# Designing a minibinder for a DUF3052 domain-containing protein

The target is a DUF3052 domain-containing protein from Balneolaceae.

Target sequence: MGLFNAPDNVLDLTGELPEDVAVIEELQGRQVDIILGFIENRNMLETHLPVLRRALDDEGALWVAYYKGSASIDTDINRDSIHDYAKSIDLKGVAMVSIDENWSGFRFKKV

Starting binder sequence: SLERVARIIVRRMPRRSKNPGERRFRVLPRRKGRLRPLDIMIVFPSESQYPAIRRLLLIALRQAEAEAEAAEANQ

Computed backbone of the complex, before any changes:
Amino acid sequence: MGLFNAPDNVLDLTGELPEDVAVIEELQGRQVDIILGFIENRNMLETHLPVLRRALDDEGALWVAYYKGSASIDTDINRDSIHDYAKSIDLKGVAMVSIDENWSGFRFKKV
Amino acid sequence: SLERVARIIVRRMPRRSKNPGERRFRVLPRRKGRLRPLDIMIVFPSESQYPAIRRLLLIALRQAEAEAEAAEANQ
């Protein structure tokens, strides 16, 4: 069973989609336009963000998902510590969103 | 519609990363004007995070559609 067959309902992930978007399966080792990084702790933050920044296209966006303070989940990172670390590696915070009851997202751009 | 609203479909890449929980997708907009194919990488600790991944993916795709629409409106 291949991974491409498991999510038969990929179209359901985005809800209503415009009819004039074309899909082409073309996978090369390019830098990427959007990164979604689910980061649970400081070790993951430091391990992954520099690699993710290098993989990100210069005009791309990196979304860091992290546990909300209200989630009652033990973690050694929060919004401020993530922001400080990202700034130290030349990422600029540009927006914040609530993902669900446990996760917030912090959007970054390359400086 | 006739305004050429983008359609984005996520496809999973075969797993090639040595880091568990790393997935790469290419999302290709149907609209041929100014929105280019989008390459998306997702890094996550386990598949138990899939509902949050789906929500964030939808947020990110809607942001990309909004940016493409704003760019078209400024021509």
């Amino acid at each position: 069973m291949g991974l491409f067959n498991a999510p038969d309902n990929v179209l359901d992930l985005t809800g209503e989609l415009p009819e004039d978007v074309a899909v082409i399966e073309e996978l090369q080792g390019r830098q990427v336009d959007i990164i979604l990084g689910f980061i649970e702790n400081r070790n993951m933050l430091e391990t992954h963000l520099p690699v993710l920044r290098r993989a990100l296209d210069d005009e791309g966006a990196l979304w860091v998902a992290y546990y909300k303070g209200s989630a009652s989940i033990d973690t050694d990172i929060n919004r401020d510590s993530i922001h400080d670390y990202a700034k130290s590696i030349d990422l600029k915070g540009v927006a914040m969103v609530s993902i669900d009851e446990n996760w917030s997202g912090f959007r970054f751009k390359k400086v | 519609s006739l305004e050429r609203v983008a359609r984005i479909i996520v496809r999973r890449m075969p797993r090639r990363s040595k880091n568990p929980g790393e997935r790469r997708f290419r999302v290709l907009p149907r609209r041929k004007g100014r929105l280019r194919p989008l390459d998306i990488m997702i890094v996550f600790p386990s598949e138990s995070q899939y509902p949050a991944i789906r929500r964030l993916l939808l947020i990110a795709l809607r942001q990309a559609e909004a940016e493409a629409e704003a760019a078209e409106a400024n021509q």

All structures and outcomes here were predicted by computation and have not been tested experimentally.

## Step 1

Changing binder Arg30 to Met and Glu67 to Lys left the ranking about level with the parent sequence, the best design so far, which was kept. On the first strand, Met30 paired its backbone with target Asp20. On the second helix, Lys67 exchanged a salt bridge to target Arg107 for a hydrogen bond to target Glu59's backbone, so gains and losses may have cancelled.

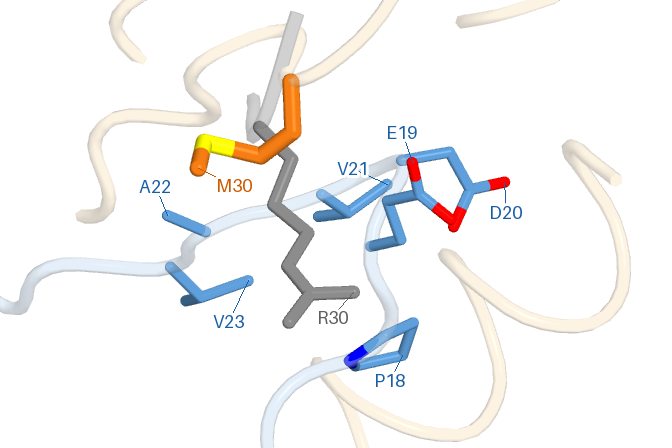
Binder Arg30 to Met near target Glu19, Asp20 and Val21, with the old side chain gray, the new one orange and target residues blue. These views use one predicted model apiece and draw its polar contacts as dashes; some don't hold up in repeat predictions, and the text doesn't count them.

## Step 2

Arg26 to Gln, Phe44 to Trp and Leu56 to Tyr ranked far lower and were discarded. Gln26 lost the salt bridge to target Glu26, while Trp44, in a loop, reached target Leu13. Binder Leu56, on the second helix, had nestled among target Leu36, Phe38, Trp63 and Ile99. Tyrosine added hydrogen bonds to the target backbone there, but may have been too bulky and polar for this hydrophobic patch.

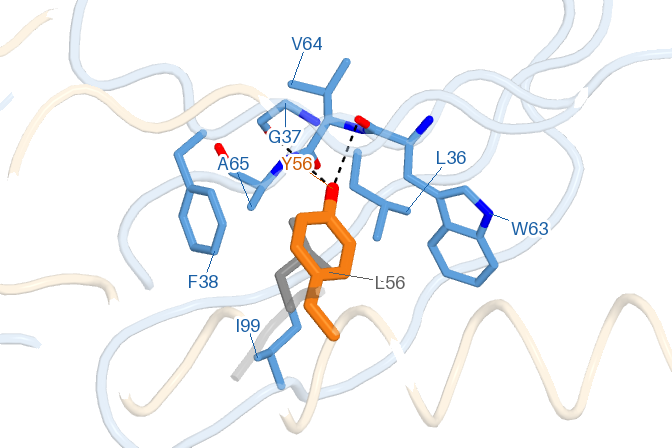
Binder Leu56 to Tyr among target Leu36, Phe38, Trp63 and Ile99.

## Step 3

Leu28 to Arg, Pro29 to Phe and Asp39 to Thr made little difference to the rank, so the parent sequence stayed. Arg28 lost contact with target Ile24, while Phe29 found target Val21. On the second strand, Thr39 removed a negative charge near target Asp33 and kept the backbone pairing, which may matter more than that charge.

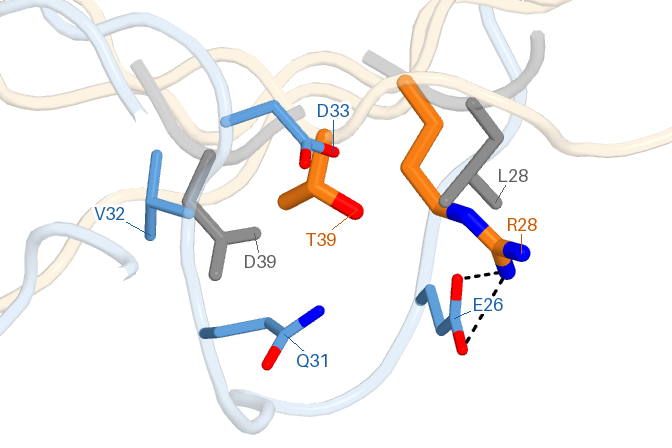
Binder Asp39 to Thr and Leu28 to Arg, with target Glu26, Val32 and Asp33.

## Step 4

Ile40 to Thr with Val43 to Gly was predicted to destabilize the complex greatly and was dropped. Thr40 still touched target Ile34, and Gly43 still paired with target Leu36 and Phe38, but binder Pro45 and Gln49 lost contacts. Glycine favors strands much less than valine and may have loosened the second strand.

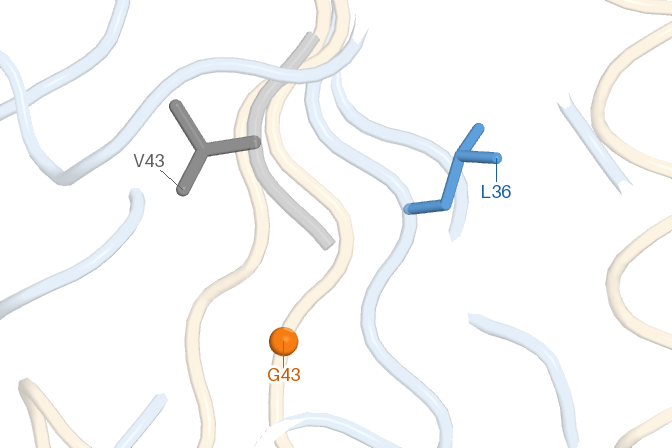
Binder Val43 to Gly beside target Leu36.

## Step 5

With Ile9 to Thr and Ile53 to Ala, the rank held roughly steady and the parent sequence remained. Position 9, on the first helix, only grazed the target in either form. Ala53 still met target Phe38, suggesting that a large side chain was unnecessary there.

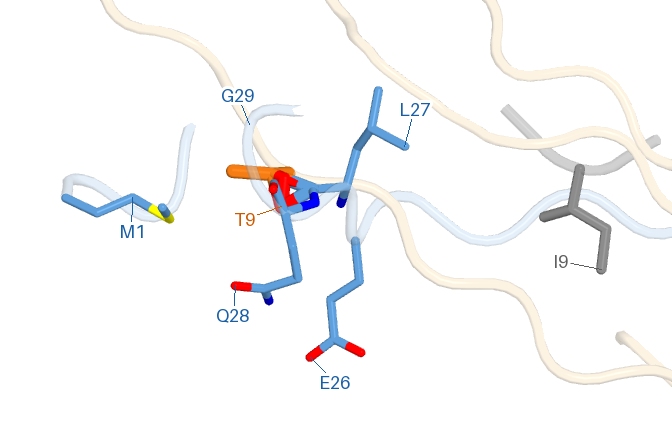
Binder Ile9 to Thr near target Glu26 and Gln28.

## Step 6

Arg7 to Tyr and Pro29 to Tyr ranked about the same as the parent sequence and were not adopted. Neither original residue had lasting target contact. Tyr7 came to rest on target Ala22 with no evident benefit, and Tyr29 found no steady partner.

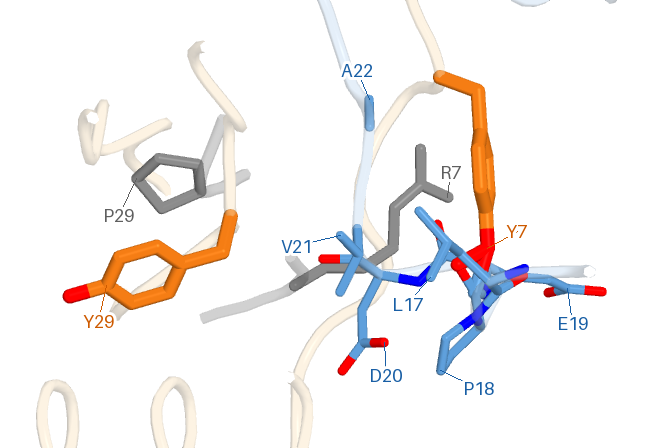
Binder Arg7 to Tyr and Pro29 to Tyr, with target Val21 and Ala22.

## Step 7

The rank fell sharply with Ile42 to Arg and Gln63 to Thr, which were rejected. Binder Ile42 had lain against target Leu36, whereas arginine formed a salt bridge with target Glu25, and binder Asp39 lost its backbone pairing. A charge at this hydrophobic position may have pulled the strand out of place. Thr63 retained contact with target Arg107.

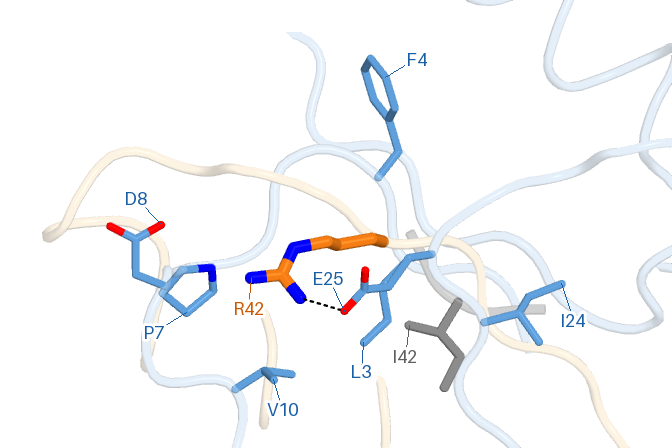
Binder Ile42 to Arg near target Ile24 and Glu25.

## Step 8

Asp39 to Glu, Arg54 to Tyr and Glu67 to Leu left the rank essentially unchanged, and none was retained. Glu39 preserved the pairing with target Asp33 and Ile34. Tyr54 gave up a hydrogen bond to target Asp12's backbone and Leu67 the salt bridge to target Arg107, suggesting that neither was essential.

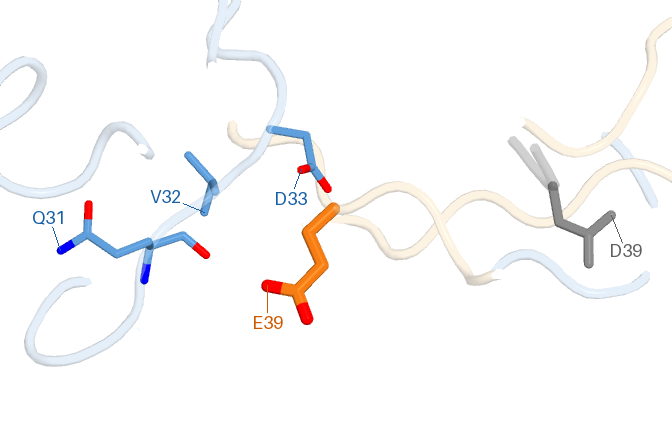
Binder Asp39 to Glu beside target Val32 and Asp33.

## Step 9

Pro29 to Tyr together with Glu67 to Ala ranked higher, and this design became the parent sequence. Neither new residue steadily touched the target, so their contacts do not explain the gain. The pose shifted, bringing binder Ile8, Arg23 and Arg24 against target Ala22, Val10 and Leu27, respectively. Removing proline could help a strand, and alanine suits a helix, but Tyr29 had brought no gain alongside Tyr7 in step 6.

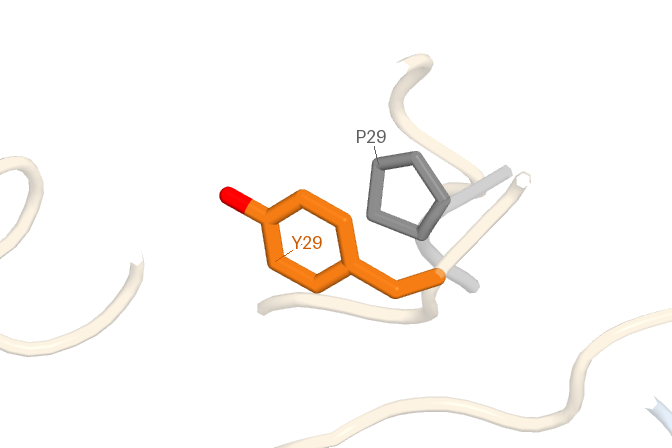
Binder Pro29 to Tyr, with no target residue close enough to be drawn.

## Step 10

A large destabilization was predicted for Ile40 to Leu, Met41 to Arg and Gln49 to Glu, so they were set aside. Leu40 and Glu49 kept their respective partners, target Ile34 and Trp103. Arg41 maintained the strand pairing but lost methionine's packing against target Val32, Ile35 and Leu52, a nonpolar surface that probably accommodates charge poorly.

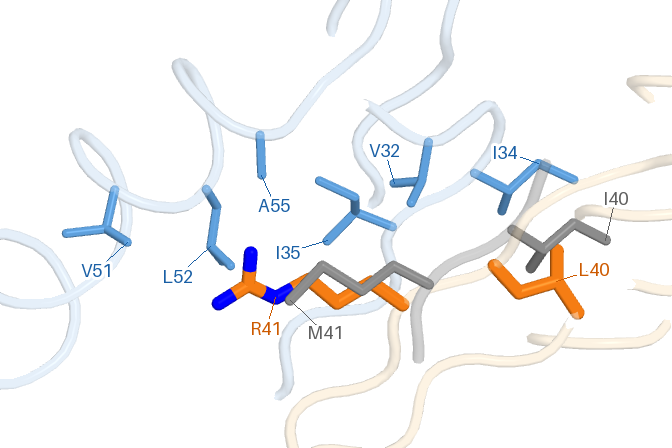
Binder Met41 to Arg and Ile40 to Leu, with target Val32, Ile34, Ile35 and Leu52.

## Step 11

Asp39 to Pro, Ser46 to Tyr and Ile53 to Thr ranked much lower and went no further. Pro39 lost contact with target Leu27 and Val32, Tyr46 gave up serine's hydrogen bonds to target Glu40, and Thr53 no longer reached target Leu13. Unlike the threonine and glutamate tolerated earlier at binder position 39, proline has no backbone NH and may have strained the strand.

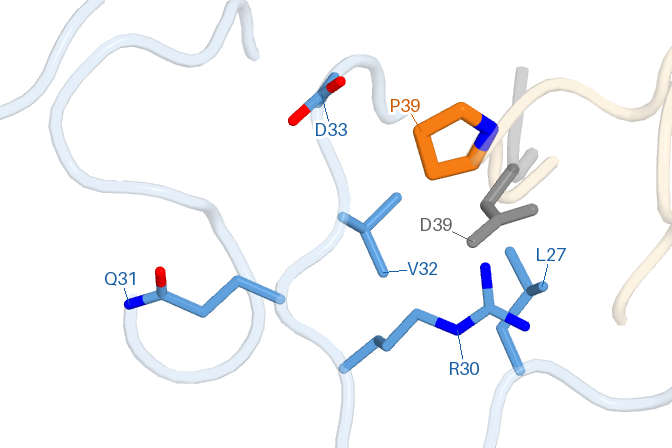
Binder Asp39 to Pro near target Leu27, Val32 and Asp33.

## Step 12

Gly21 to Glu and Arg26 to Met lowered the rank, leaving the parent sequence in place. Glu21, in a loop, made no lasting contact. Met26 still leaned on target Ile24 but lost the backbone pairing with it, which may have weakened the first strand's hold.

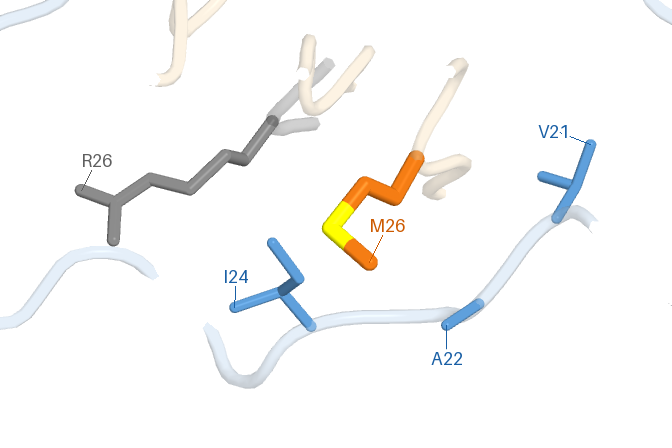
Binder Arg26 to Met beside target Ala22 and Ile24.

## Step 13

Ile42 to Val and Ala52 to Val were predicted to destabilize the complex and were not kept. Val42 stayed on target Leu36, and Val52 extended its contacts from target Trp103 to Phe38 and Ile99. However, binder Ile8 and Arg23 lost contacts, perhaps because extra bulk at position 52 nudged the second helix and shifted the pose.

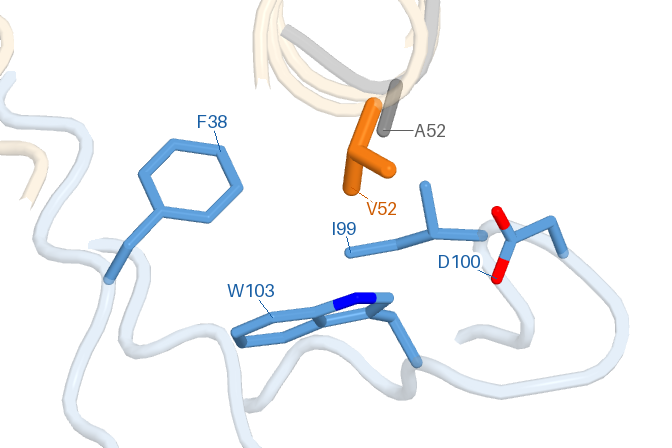
Binder Ala52 to Val among target Phe38, Ile99 and Trp103.

## Step 14

The design with Arg24 to His, Arg26 to Lys and Phe44 to His ranked lower and was discarded. His24 paired with target Glu26 but lost arginine's contacts with target Leu27 and Arg30. Lys26 kept only the backbone pairing with target Ile24, and His44 left target Ala6 and Pro7 for Leu13. Any of these losses could have contributed.

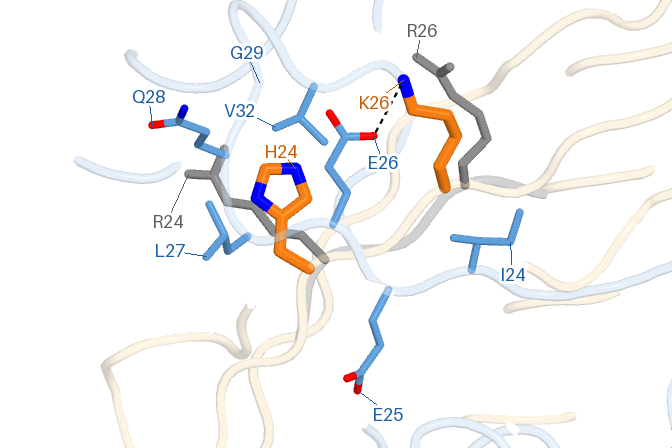
Binder Arg24 to His and Arg26 to Lys along target Ile24 to Gly29.

## Step 15

Pro45 to Leu and Ser46 to Ile also ranked below the parent sequence, which stood. Leu45 lost proline's packing on target Phe38 and Trp103, and Ile46 could not replace serine's hydrogen bonds to target Glu40. Shape and polarity seemed to matter more in this loop than added hydrophobic bulk.

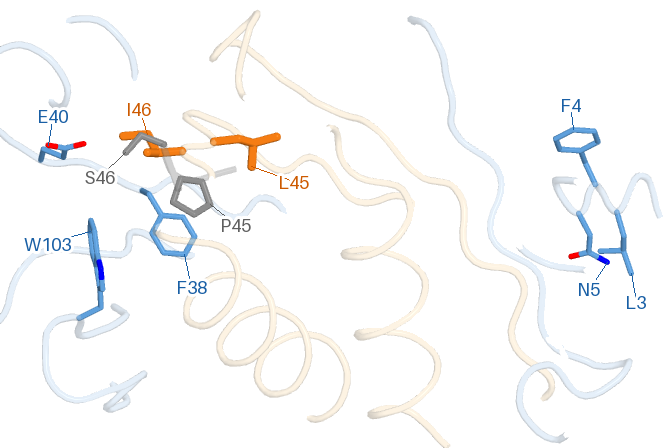
Binder Pro45 to Leu and Ser46 to Ile near target Phe38, Glu40 and Trp103.

## Step 16

Predicted stability declined with Ile9 to Val and Phe44 to Val, and both were dropped. In this parent sequence, Ile9 had made backbone hydrogen bonds to target Asp20, Ala22 and Val23, whereas Val9 only rested on target Ile24. Val44 moved from target Ala6 and Pro7 to Phe38, perhaps lacking the reach of an aromatic ring.

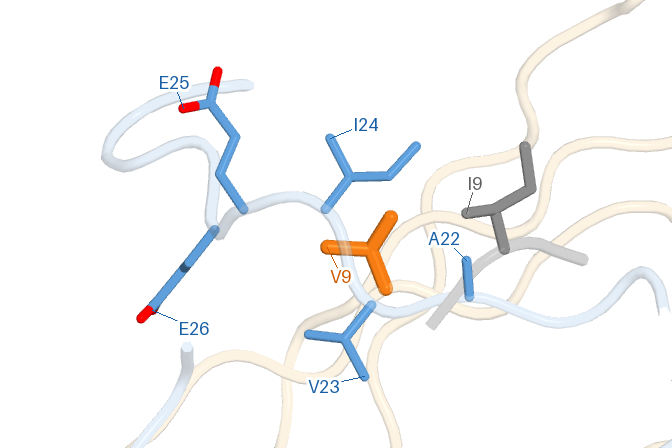
Binder Ile9 to Val near target Ala22, Val23 and Ile24.

## Step 17

Ile8 to Ala, Pro14 to Leu and Leu56 to Ile were predicted to stabilize the complex, giving a new parent sequence. Ala8 touched target Leu17 in place of Asp20, Val21 and Ala22, and binder Arg24 gained backbone pairing with target Glu26. Leu14 made no steady contact, though removing proline may have favored the first helix. Ile56 kept leucine's hydrophobic partners without tyrosine's bulk. No change could be credited alone.

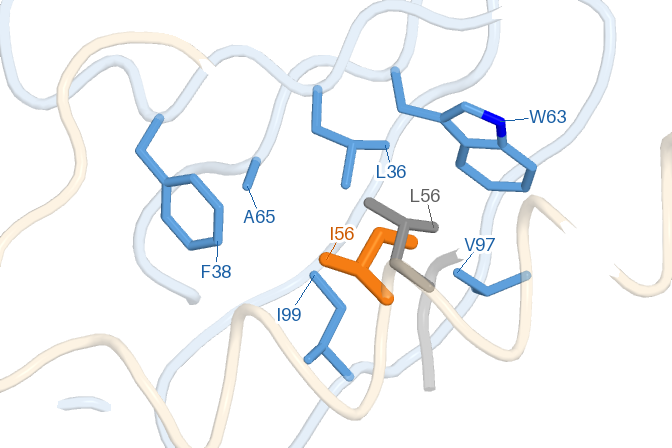
Binder Leu56 to Ile among target Leu36, Phe38, Trp63 and Ile99.

## Step 18

Leu28 to Lys with Gln63 to Ala ranked lower and was rejected. Lys28 preserved the backbone pairing with target Ala22. Ala63 scarcely reached target Trp63 and Arg107, against which glutamine had rested, so lost packing was a plausible cause.

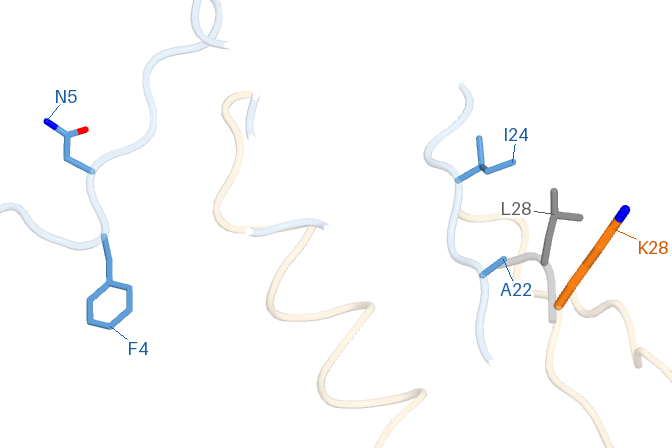
Binder Leu28 to Lys near target Ala22 and Ile24.

## Step 19

Leu28 to Tyr, Leu35 to Ser and Ile40 to Trp ranked far lower, so the parent sequence was retained. Tyr28 added packing on target Ala22 and Ile24, Ser35 lost a faint touch with target Asp20, and Trp40 stayed on target Ile34. Binder Gln63 slipped off target Trp63, but the contacts hardly explain so large a fall.

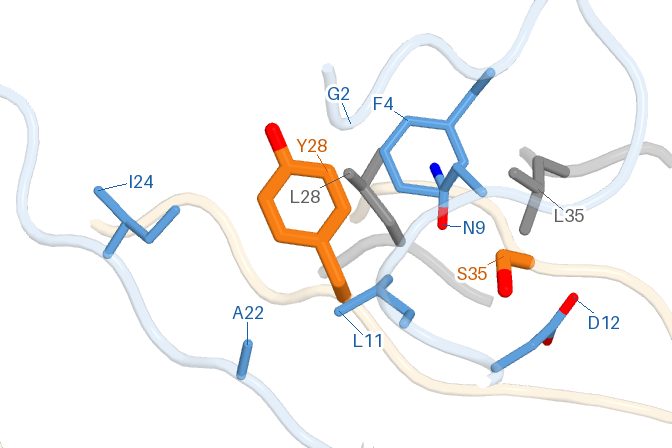
Binder Leu28 to Tyr and Leu35 to Ser, with target Ala22 and Ile24.

## The final design

The best design came from step 17 and ranked far higher than the start, with a confidently predicted interface. It carried Ile8 to Ala, Pro14 to Leu, Pro29 to Tyr, Leu56 to Ile and Glu67 to Ala.

Final binder sequence: SLERVARAIVRRMLRRSKNPGERRFRVLYRRKGRLRPLDIMIVFPSESQYPAIRRILLIALRQAEAAAEAAEANQ

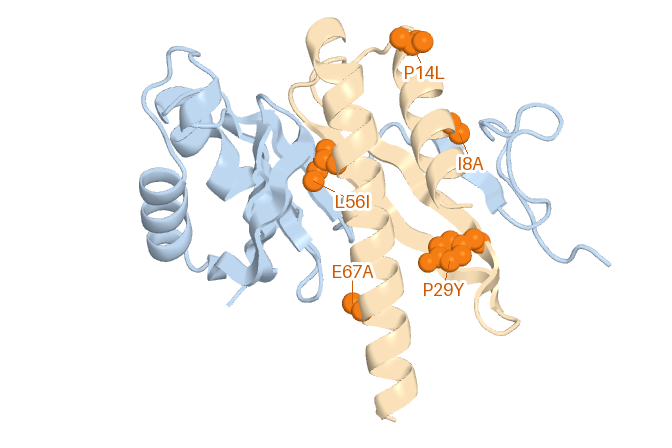
The final complex, with the target pale blue, the binder pale orange and side chains that differ from the start as orange spheres.

## What the predictions favor

The predictions favor backbone pairing along both binder strands: Arg24, Arg26, Leu28 and Arg30 with the target's Asp20 to Glu26 stretch, and Asp39, Met41 and Val43 with its Asp33 to Phe38 stretch. Binder positions 40 to 43 appear to need nonpolar side chains that suit a strand, facing target Ile34, Ile35, Leu36 and Leu52.

On the second helix, they favor a small residue at 52 and a medium aliphatic one at 56. Together with binder Ile59 and Ala60, these cover the hydrophobic patch around target Leu36, Phe38, Trp63, Ile99 and Trp103. Every design replacing binder Arg26, Ile40, Ile42, Phe44, Ser46 or Gln63 ranked lower, although always with other changes present. The salt bridge from binder position 67 seemed dispensable.

The predictions argue against charge at binder positions 41 and 42, proline at 39, glycine at 43, tyrosine at 56 and bulky hydrophobic replacements at 45 and 46.